# An antibody Fv against a CHC2-type zinc finger protein

The target is a zinc finger CHC2-type domain-containing protein from Mucilaginibacter.

Target sequence: MSASHSLSPVQADLVRIVSKYVLLEESRRNLKGRCPFHKDQATSLMVSPEKNIFQCFGCGKGGGPVEFVMAIEHKTREEAIQMIAASHA

Starting Fv: VH: QVQLVQSGAEVKKPGASVKVSCKASGYNFLLGLLHWVRQAPGQGLEWMGWISPFFGKSNYAQKVQGRVTMTADTSTSTAYMDLRSLRSDDTAVYYCARLDRRTIENVWGQGTTVTVSS VL: DIVMTQTPLSLSVTPGQPASISCKSSQSLLDDPGYTSLYWYLQKPGQPPQLLIYEASNRYSGVPDRFSGSGSGTDFTLKISRVEAEDVGIYYCMQQLDSRLTFGQGTKVEIK

Backbone model:
């Protein structure tokens, strides 16, 4: 089914999405950067490419692609899903 | 549905250790933080720290730093809070909680009473 | 850590009358990108805390509309327009701005 090959919002590449907003550096098997959700003086944001999740250890925000877009764009879940789908079309 | 189920009540002597478990179900245990909060009899809520199950990172309240270790077993979706060198003022109900601000998840365990007495 | 200060620490309310609880934080709880990380909980006897208000002013699912939250920055208020017997318990404000949670001291609400 072609729908199973289309990126769903949960399957979207989080690294690609986060990279639009945050300069990411390699950290072993993960990536790290300055959290865009608070005034981060360190590299408190961590992203796992393998599990497609992020977590900020400074402010506590975390989740997958949808949660990131909801937070960074100030959108509802439905709006974030639409934005992710449109950007990967 | 999201649930957090904690281990049973404990009675301990000063100087001992206690390990409280918190088994999660109904969500992806790897996502987000799991908090530990305690409440001494007749007192307010006191945050103890959190664990990030996937990343294995934790952060502790200053008052318990050096005496607490928070861990997670991702294969069983179970978090643990180990408090050492117990004192009588560690007598409290200990809660685990999932407090995800973006998904508006607010799930608390039922609480585990730990009594520290001679 | 962010200090949360509640007033009053105790309220005795005639049934059907309003109640108001103040919470002040030692620094702004305004989050970047514009959310306010202030939460109100009710803890009934023998129960874990239950969420009433999230992000200063939004009622949690299933919470009656007699509960309302307001405020911004450092000054926040929880109002109960008509206190009912089931509203008895201890009310806490909590901040979740920097993942290191802190709670107000609690406000005990009783029916007189």
């Amino acid at each position: 089914m072609s729908a199973s090959h289309s990126l769903s919002p949960v399957q979207a590449d989080l690294v690609r999405i986060v990279s639009k907003y945050v300069l990411l550096e390699e950290s072993r098997r993960n990536l790290k950067g300055r959290c865009p959700f608070h005034k981060d003086q360190a590299t408190s944001l961590m992203v796992s490419p393998e599990k497609n999740i992020f977590q900020c250890f400074g402010c506590g925000k975390g989740g997958g692609p949808v949660e990131f877009v909801m937070a960074i764009e100030h959108k509802t879940r439905e709006e974030a899903i639409q934005m992710i789908a449109a950007s990967h079309a | 549905q999201v649930q957090l189920v904690q281990s049973g009540a404990e009675v301990k002597k000063p100087g001992a250790s206690v390990k409280v478990s918190c088994k999660a179900s109904g969500y992806n245990f790897l996502l987000g933080l799991l908090h530990w909060v305690r409440q001494a009899p007749g007192q307010g809520l006191e945050w103890m720290g959190w664990i990030s199950p996937f990343f294995g990172k934790s952060n502790y309240a200053q008052k318990v730093q050096g005496r607490v270790t928070m861990t997670a077993d991702t294969s069983t979706s179970t978090a643990y809070m180990d408090l050492r060198s117990l004192r009588s003022d560690d007598t409290a109900v200990y809660y685990c909680a999932r407090l995800d601000r973006r998904t508006i998840e607010n799930v608390w365990g039922q609480g585990t009473t730990v009594t520290v007495s001679s | 850590d962010i200090v949360m200060t509640q007033t009053p620490l105790s309220l005795s309310v005639t049934p059907g009358q309003p109640a108001s609880i103040s919470c002040k934080s030692s620094q702004s709880l305004l989050d970047d990108p514009g959310y306010t990380s202030l939460y109100w909980y009710l803890q009934k006897p023998g129960q874990p805390p239950q969420l009433l208000i999230y992000e200063a002013s939004n009622r949690y699912s299933g919470v009656p509309d007699r509960f309302s939250g307001s405020g911004s920055g450092t000054d926040f208020t929880l109002k109960i327009s008509r206190v009912e017997a089931e509203d008895v318990g201890i009310y806490y404000c909590m901040q979740q701005l920097d993942s290191r949670l802190t709670f107000g001291q609690g406000t005990k609400v009783e029916i007189k």

All structures and outcomes described here are computed from a structural model, so they are plausible predictions that no experiment has verified.

## Heavy CDR2 and CDR3

The first mutant carries heavy F55Y, in CDR-H2 (numbering runs sequentially along each chain), and is predicted to bind more weakly than the starting Fv. The mutation adds a hydroxyl to the tip of the ring. Neither molecule can be placed reliably on the target, so no particular contact accounts for the difference.

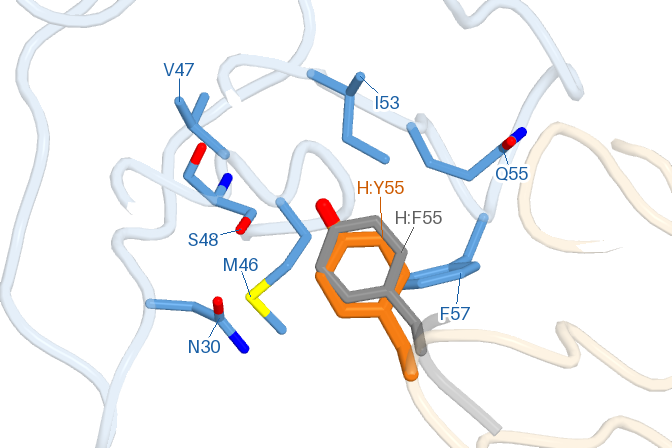
Heavy F55Y with target Met46, Ser48, Ile53, Gln55 and Phe57; in all close-ups the old side chain is gray, the new one orange and the target's residues blue. Throughout, dashed lines are the polar contacts of just the one model drawn; the text follows the consensus of the predictions, so the two can differ.

With heavy F55L, predicted affinity falls. Leucine keeps the position hydrophobic but gives up the flat aromatic face. The binding geometry is again too uncertain to say what that face would touch.

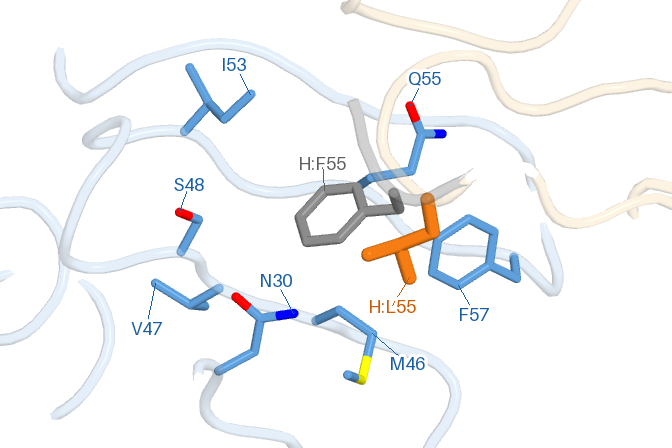
Heavy F55L with target Met46, Ser48, Ile53, Gln55 and Phe57.

Heavy F55V is computed to be unfavorable. Valine is shorter still and branches close to the backbone. There is no dependable complex to inspect, but the substitutions together suggest a preference for a large, wholly nonpolar ring, and heavy Phe55 stays.

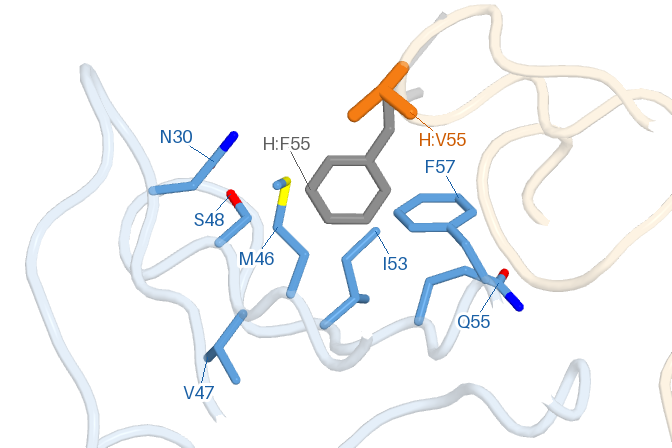
Heavy F55V with target Met46, Ser48, Ile53, Gln55 and Phe57.

Heavy W50M, at the start of CDR-H2, is predicted to be deleterious. A broad, rigid indole becomes a slim, flexible chain. With the Fv's placement unresolved, the cost could lie at the interface or in support for the loop. The starting Fv remains the best design so far.

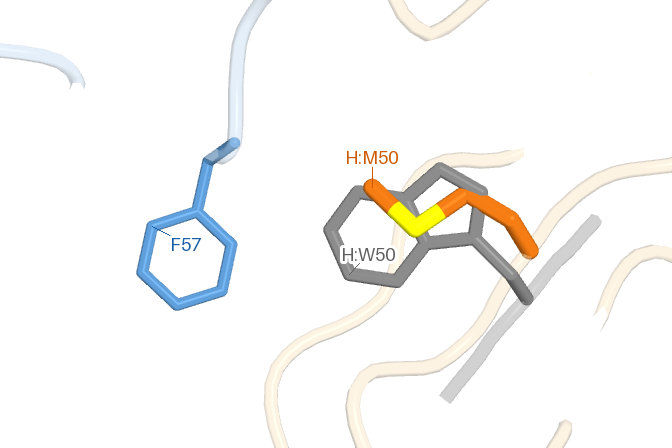
Heavy W50M with target Phe57.

The mutant with heavy R101T, in CDR-H3, is predicted to bind far more tightly. The Fv now takes up a defined position on the target, yet heavy Thr101 makes no persistent contact with it, so direct contacts do not explain the gain. Possibly the long, positively charged arginine interferes with docking and the small threonine relieves that. The mutation is carried forward.

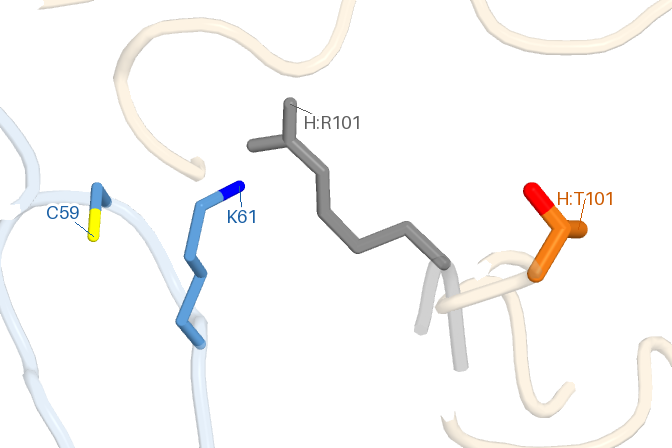
Heavy R101T with target Cys59 and Lys61.

Back in CDR-H2, heavy K57Y is predicted to be neutral. The lysine lies against target Phe57, and the tyrosine keeps that contact while also reaching target Met46 on a strand. The extra packing brings no evident benefit, so heavy Lys57 is retained.

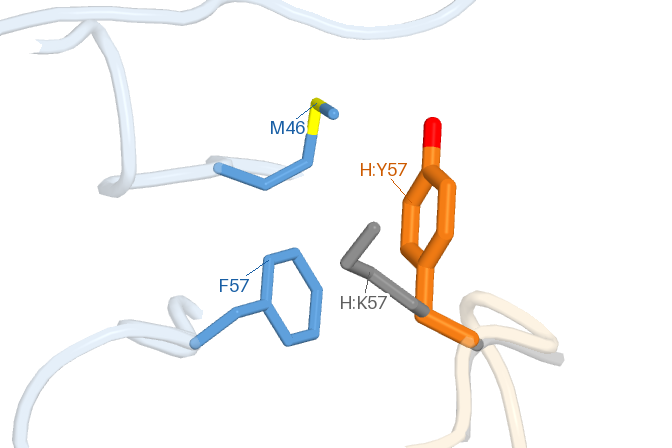
Heavy K57Y with target Met46 and Phe57.

## Light CDR1 and heavy CDR2

When light D32S and light P33V are made together in CDR-L1, the modelled interaction gets stronger. Light Asp32 rests against target His38 and Lys39 and hydrogen-bonds to the Lys39 backbone. The serine keeps that bond, adds one to the backbone of target His38, and pairs main chain to main chain with target Phe37, packing against both of those rings. Light Val33 does what the proline did, touching target Phe37 and bonding through its backbone to target His74.

Nearby, light Tyr35 gains hydrogen bonds to the backbone of target Met70 and Ala71 and settles against Ala71. A smaller, uncharged side chain and a less constrained backbone may let the two loops fit more closely, though neither mutation can be credited alone. Both enter the best design so far.

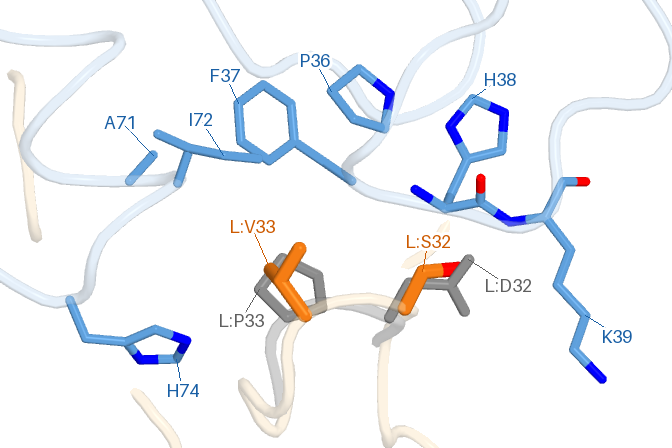
Light D32S and P33V with target Phe37, His38, Lys39, Ala71 and His74.

Heavy F55Y, repeated in this background, makes the modelled interaction much weaker. Heavy Phe55 lies across target Met46, Ser48, Ile53 and Gln55 on the strands, and meets Phe57 in the adjoining loop. Tyrosine hydrogen-bonds to the backbone of target Ser48 but loses the packing on that residue and on Ile53.

Elsewhere, heavy Leu30 leaves target Lys51, and light Ser32 and Tyr35 lose their bonds to target His38 and Ala71. New bonds from light Ser99 to target Phe57 and Gly58 do not compensate. The likely reading is that the site has little room for a hydroxyl, and fitting one in shifts the whole Fv. Phenylalanine stays.

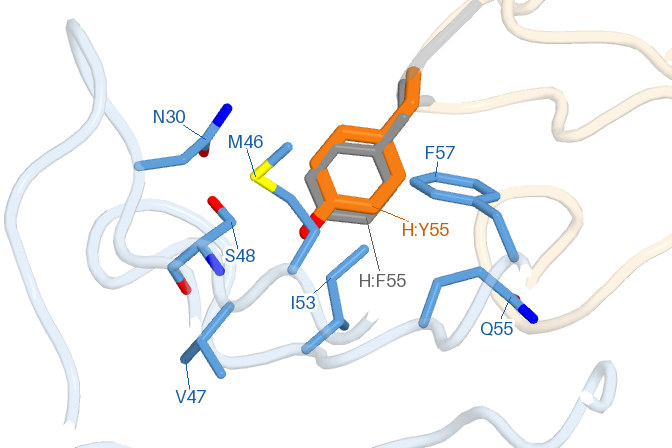
Heavy F55Y with target Asn30, Met46, Ser48, Ile53, Gln55 and Phe57.

Light D31M, in CDR-L1, leaves predicted affinity about where it was. The aspartate forms a salt bridge with target Lys61, whereas methionine packs against target Phe37, Cys59 and Lys61. Light Val33 and Ser99 gain bonds to the target backbone, while light Ser32 loses its packing on target Phe37 and light Tyr35 its bond to target His74. These exchanges appear to cancel, and the mutation is not kept.

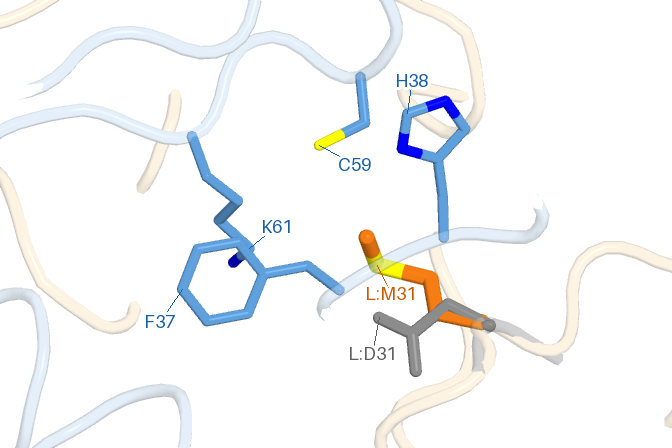
Light D31M with target Phe37, His38, Cys59 and Lys61.

## Heavy CDR3 and the target helix

With heavy R102I, predicted affinity rises. The arginine only grazes target Met70. Isoleucine fits against target Lys61 on a strand and Glu67, Met70 and Ala71 on the helix. Lysine and glutamate have nonpolar stems beneath their charged tips, so this patch can plausibly suit a compact hydrophobic residue.

The gain comes despite the loss of the light Asp31 salt bridge to target Lys61, and of the bonds from light Ser32 and Tyr35 to target His38 and His74. This mutant becomes the best design so far.

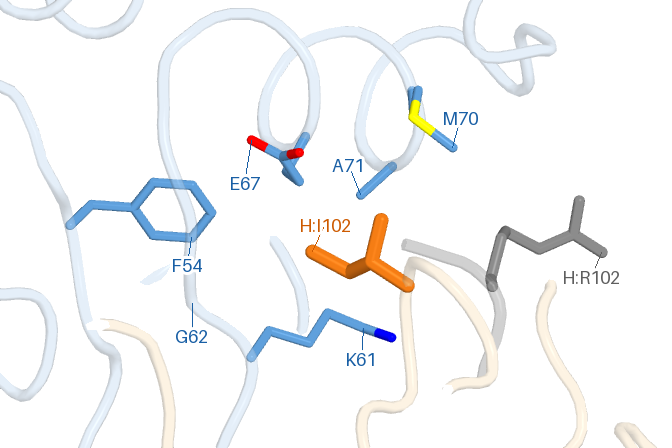
Heavy R102I with target Lys61, Glu67, Met70 and Ala71.

Next door, heavy T101S is computed to make no appreciable difference. In the present background heavy Thr101 hydrogen-bonds to target Lys61, and serine does the same. The threonine's methyl group therefore seems dispensable, with either small hydroxyl residue serving. Threonine is retained.

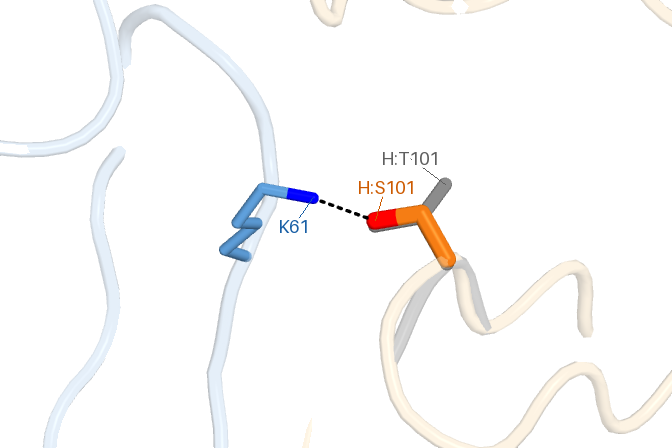
Heavy T101S with target Lys61.

The combination of heavy D100T and heavy I102L is predicted to be deleterious. Heavy Asp100 only brushes target Gly62, and the threonine has no lasting target contact. Leucine still meets target Lys61, Glu67 and Ala71 but misses Met70.

The light Asp31 salt bridge returns, but heavy Leu33 comes off target Gly60, heavy Thr101 loses its bond to target Lys61, and light Tyr35 loses its bond to target Met70. Leucine's branching may fit the helix less well, or the aspartate may help shape CDR-H3. This mutant cannot separate the two, and neither mutation is kept.

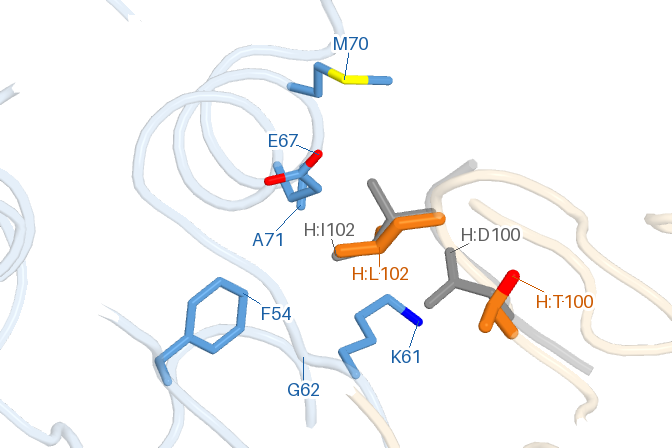
Heavy D100T and I102L with target Lys61, Gly62, Glu67, Met70 and Ala71.

## Heavy CDR2 and the light-chain loops

Pairing heavy F55T with light G34N makes predicted affinity fall sharply. Threonine reaches only target Phe57, giving up the ring's contacts with target Met46, Ser48, Ile53 and Gln55. In CDR-L1, the asparagine skims target His74 just as the glycine does, while light Tyr35 loses its bond to target Met70 and its packing on Ala71. The missing ring is the likelier cause, given the other heavy Phe55 mutants, although the asparagine may contribute. Both mutations are dropped.

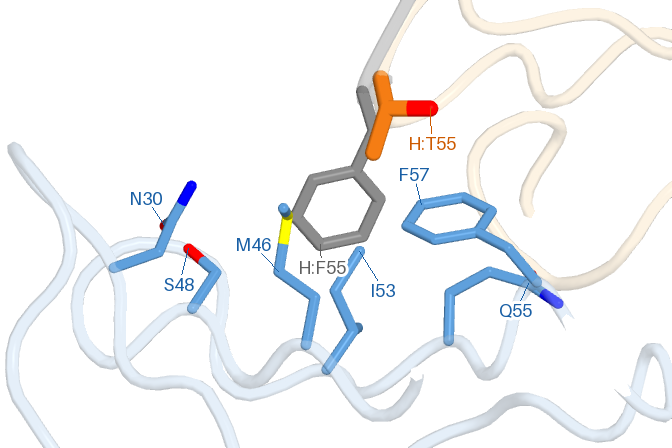
Heavy F55T with target Met46, Ser48, Ile53, Gln55 and Phe57.

Light G34Y on its own is predicted to be neutral. The glycine's glancing contact with target His74 disappears, and the tyrosine finds no stable partner. Light Tyr35 loses the same helix contacts as in the preceding mutant, which suggests that those losses are not what makes that pair so costly. Glycine stays.

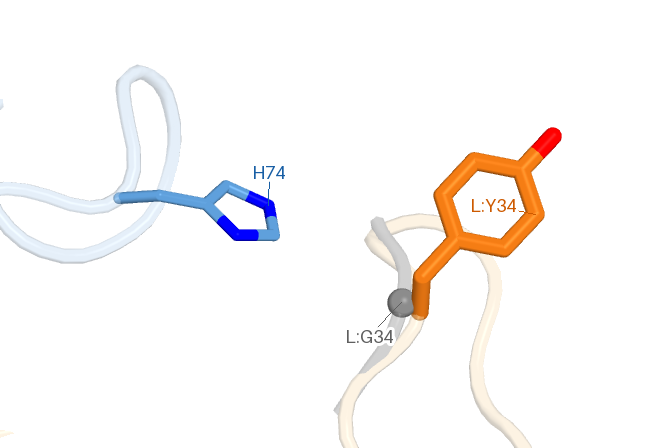
Light G34Y with target His74.

In CDR-L3, light D98Y leaves the modelled interaction about as strong as before. The aspartate makes only marginal contact with target Gly58 and Cys59. Tyrosine instead leans on target His38, and the backbone of heavy Gly32 gains a hydrogen bond to target Gln55. The contacts do not explain why these additions bring no benefit, and the mutation is not adopted.

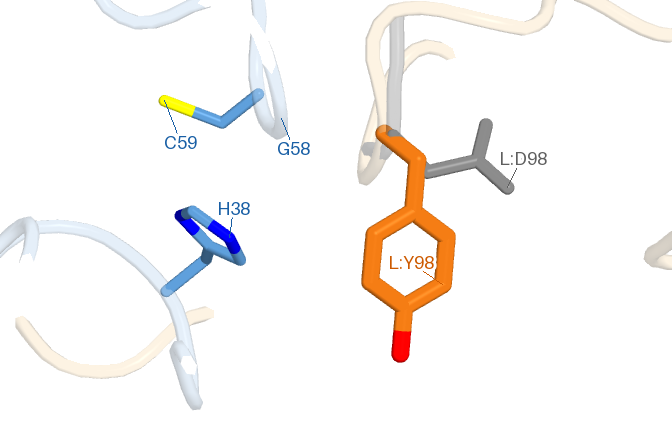
Light D98Y with target His38, Gly58 and Cys59.

The mutant with light Y35H, in CDR-L1, is predicted to bind about as tightly as the best design so far. Tyrosine bonds to the backbone of target Met70 and Ala71 and packs against Ala71 and His74, whereas the shorter histidine scarcely reaches His74. Meanwhile, light Val33 gains packing on target His74 and heavy Gly32 bonds to target Gln55. Either these compensate, or the tyrosine's contacts are worth less than they look. Tyrosine is retained.

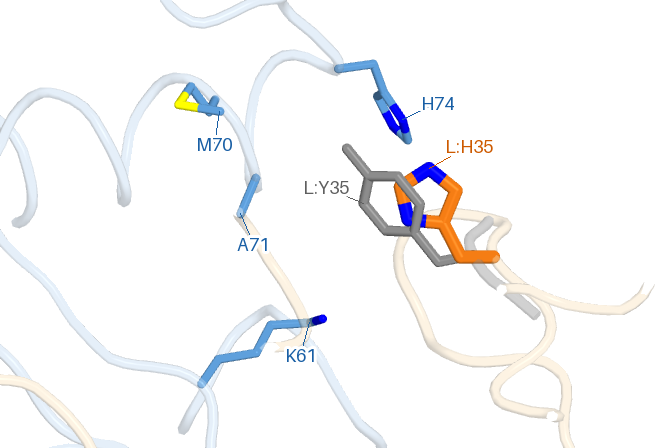
Light Y35H with target Lys61, Met70, Ala71 and His74.

## The whole interface

The best design overall carries heavy R101T and R102I with light D32S and P33V. It has a confidently modelled interface and is predicted to bind far more tightly than the starting Fv.

Final Fv: VH: QVQLVQSGAEVKKPGASVKVSCKASGYNFLLGLLHWVRQAPGQGLEWMGWISPFFGKSNYAQKVQGRVTMTADTSTSTAYMDLRSLRSDDTAVYYCARLDTITIENVWGQGTTVTVSS VL: DIVMTQTPLSLSVTPGQPASISCKSSQSLLDSVGYTSLYWYLQKPGQPPQLLIYEASNRYSGVPDRFSGSGSGTDFTLKISRVEAEDVGIYYCMQQLDSRLTFGQGTKVEIK

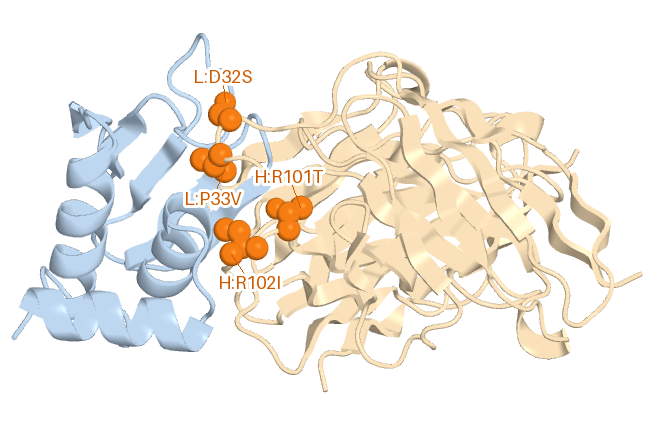
The final complex, with the target pale blue, the binder pale orange and the side chains that differ from the start as orange spheres.

On the target's strands, the predictions favor a hydrophobic heavy-chain surface built around phenylalanine at heavy 55, covering target Met46, Ser48, Ile53, Gln55 and the neighboring Phe57. Tryptophan at heavy 50, also against target Phe57, is preferred to methionine. Heavy Leu30, Leu31, Leu33 and Phe54 extend this surface, though no mutant tests them.

In CDR-H3, the predictions favor a small hydroxyl residue at heavy 101, beside target Lys61, and isoleucine at heavy 102, between that lysine and the helix. Along the target loop from Phe37 to Lys39, they favor light Ser32 and Val33 as a pair, combining close packing with hydrogen bonds to the target backbone. Heavy 57 and light 31, 34, 35 and 98 each tolerate the single substitution tried, with no predicted gain even where contacts are added.

The predictions argue against shrinking heavy Phe55 or adding a hydroxyl to it, against arginine at heavy 101 or 102, and against combining threonine at heavy 100 with leucine at heavy 102.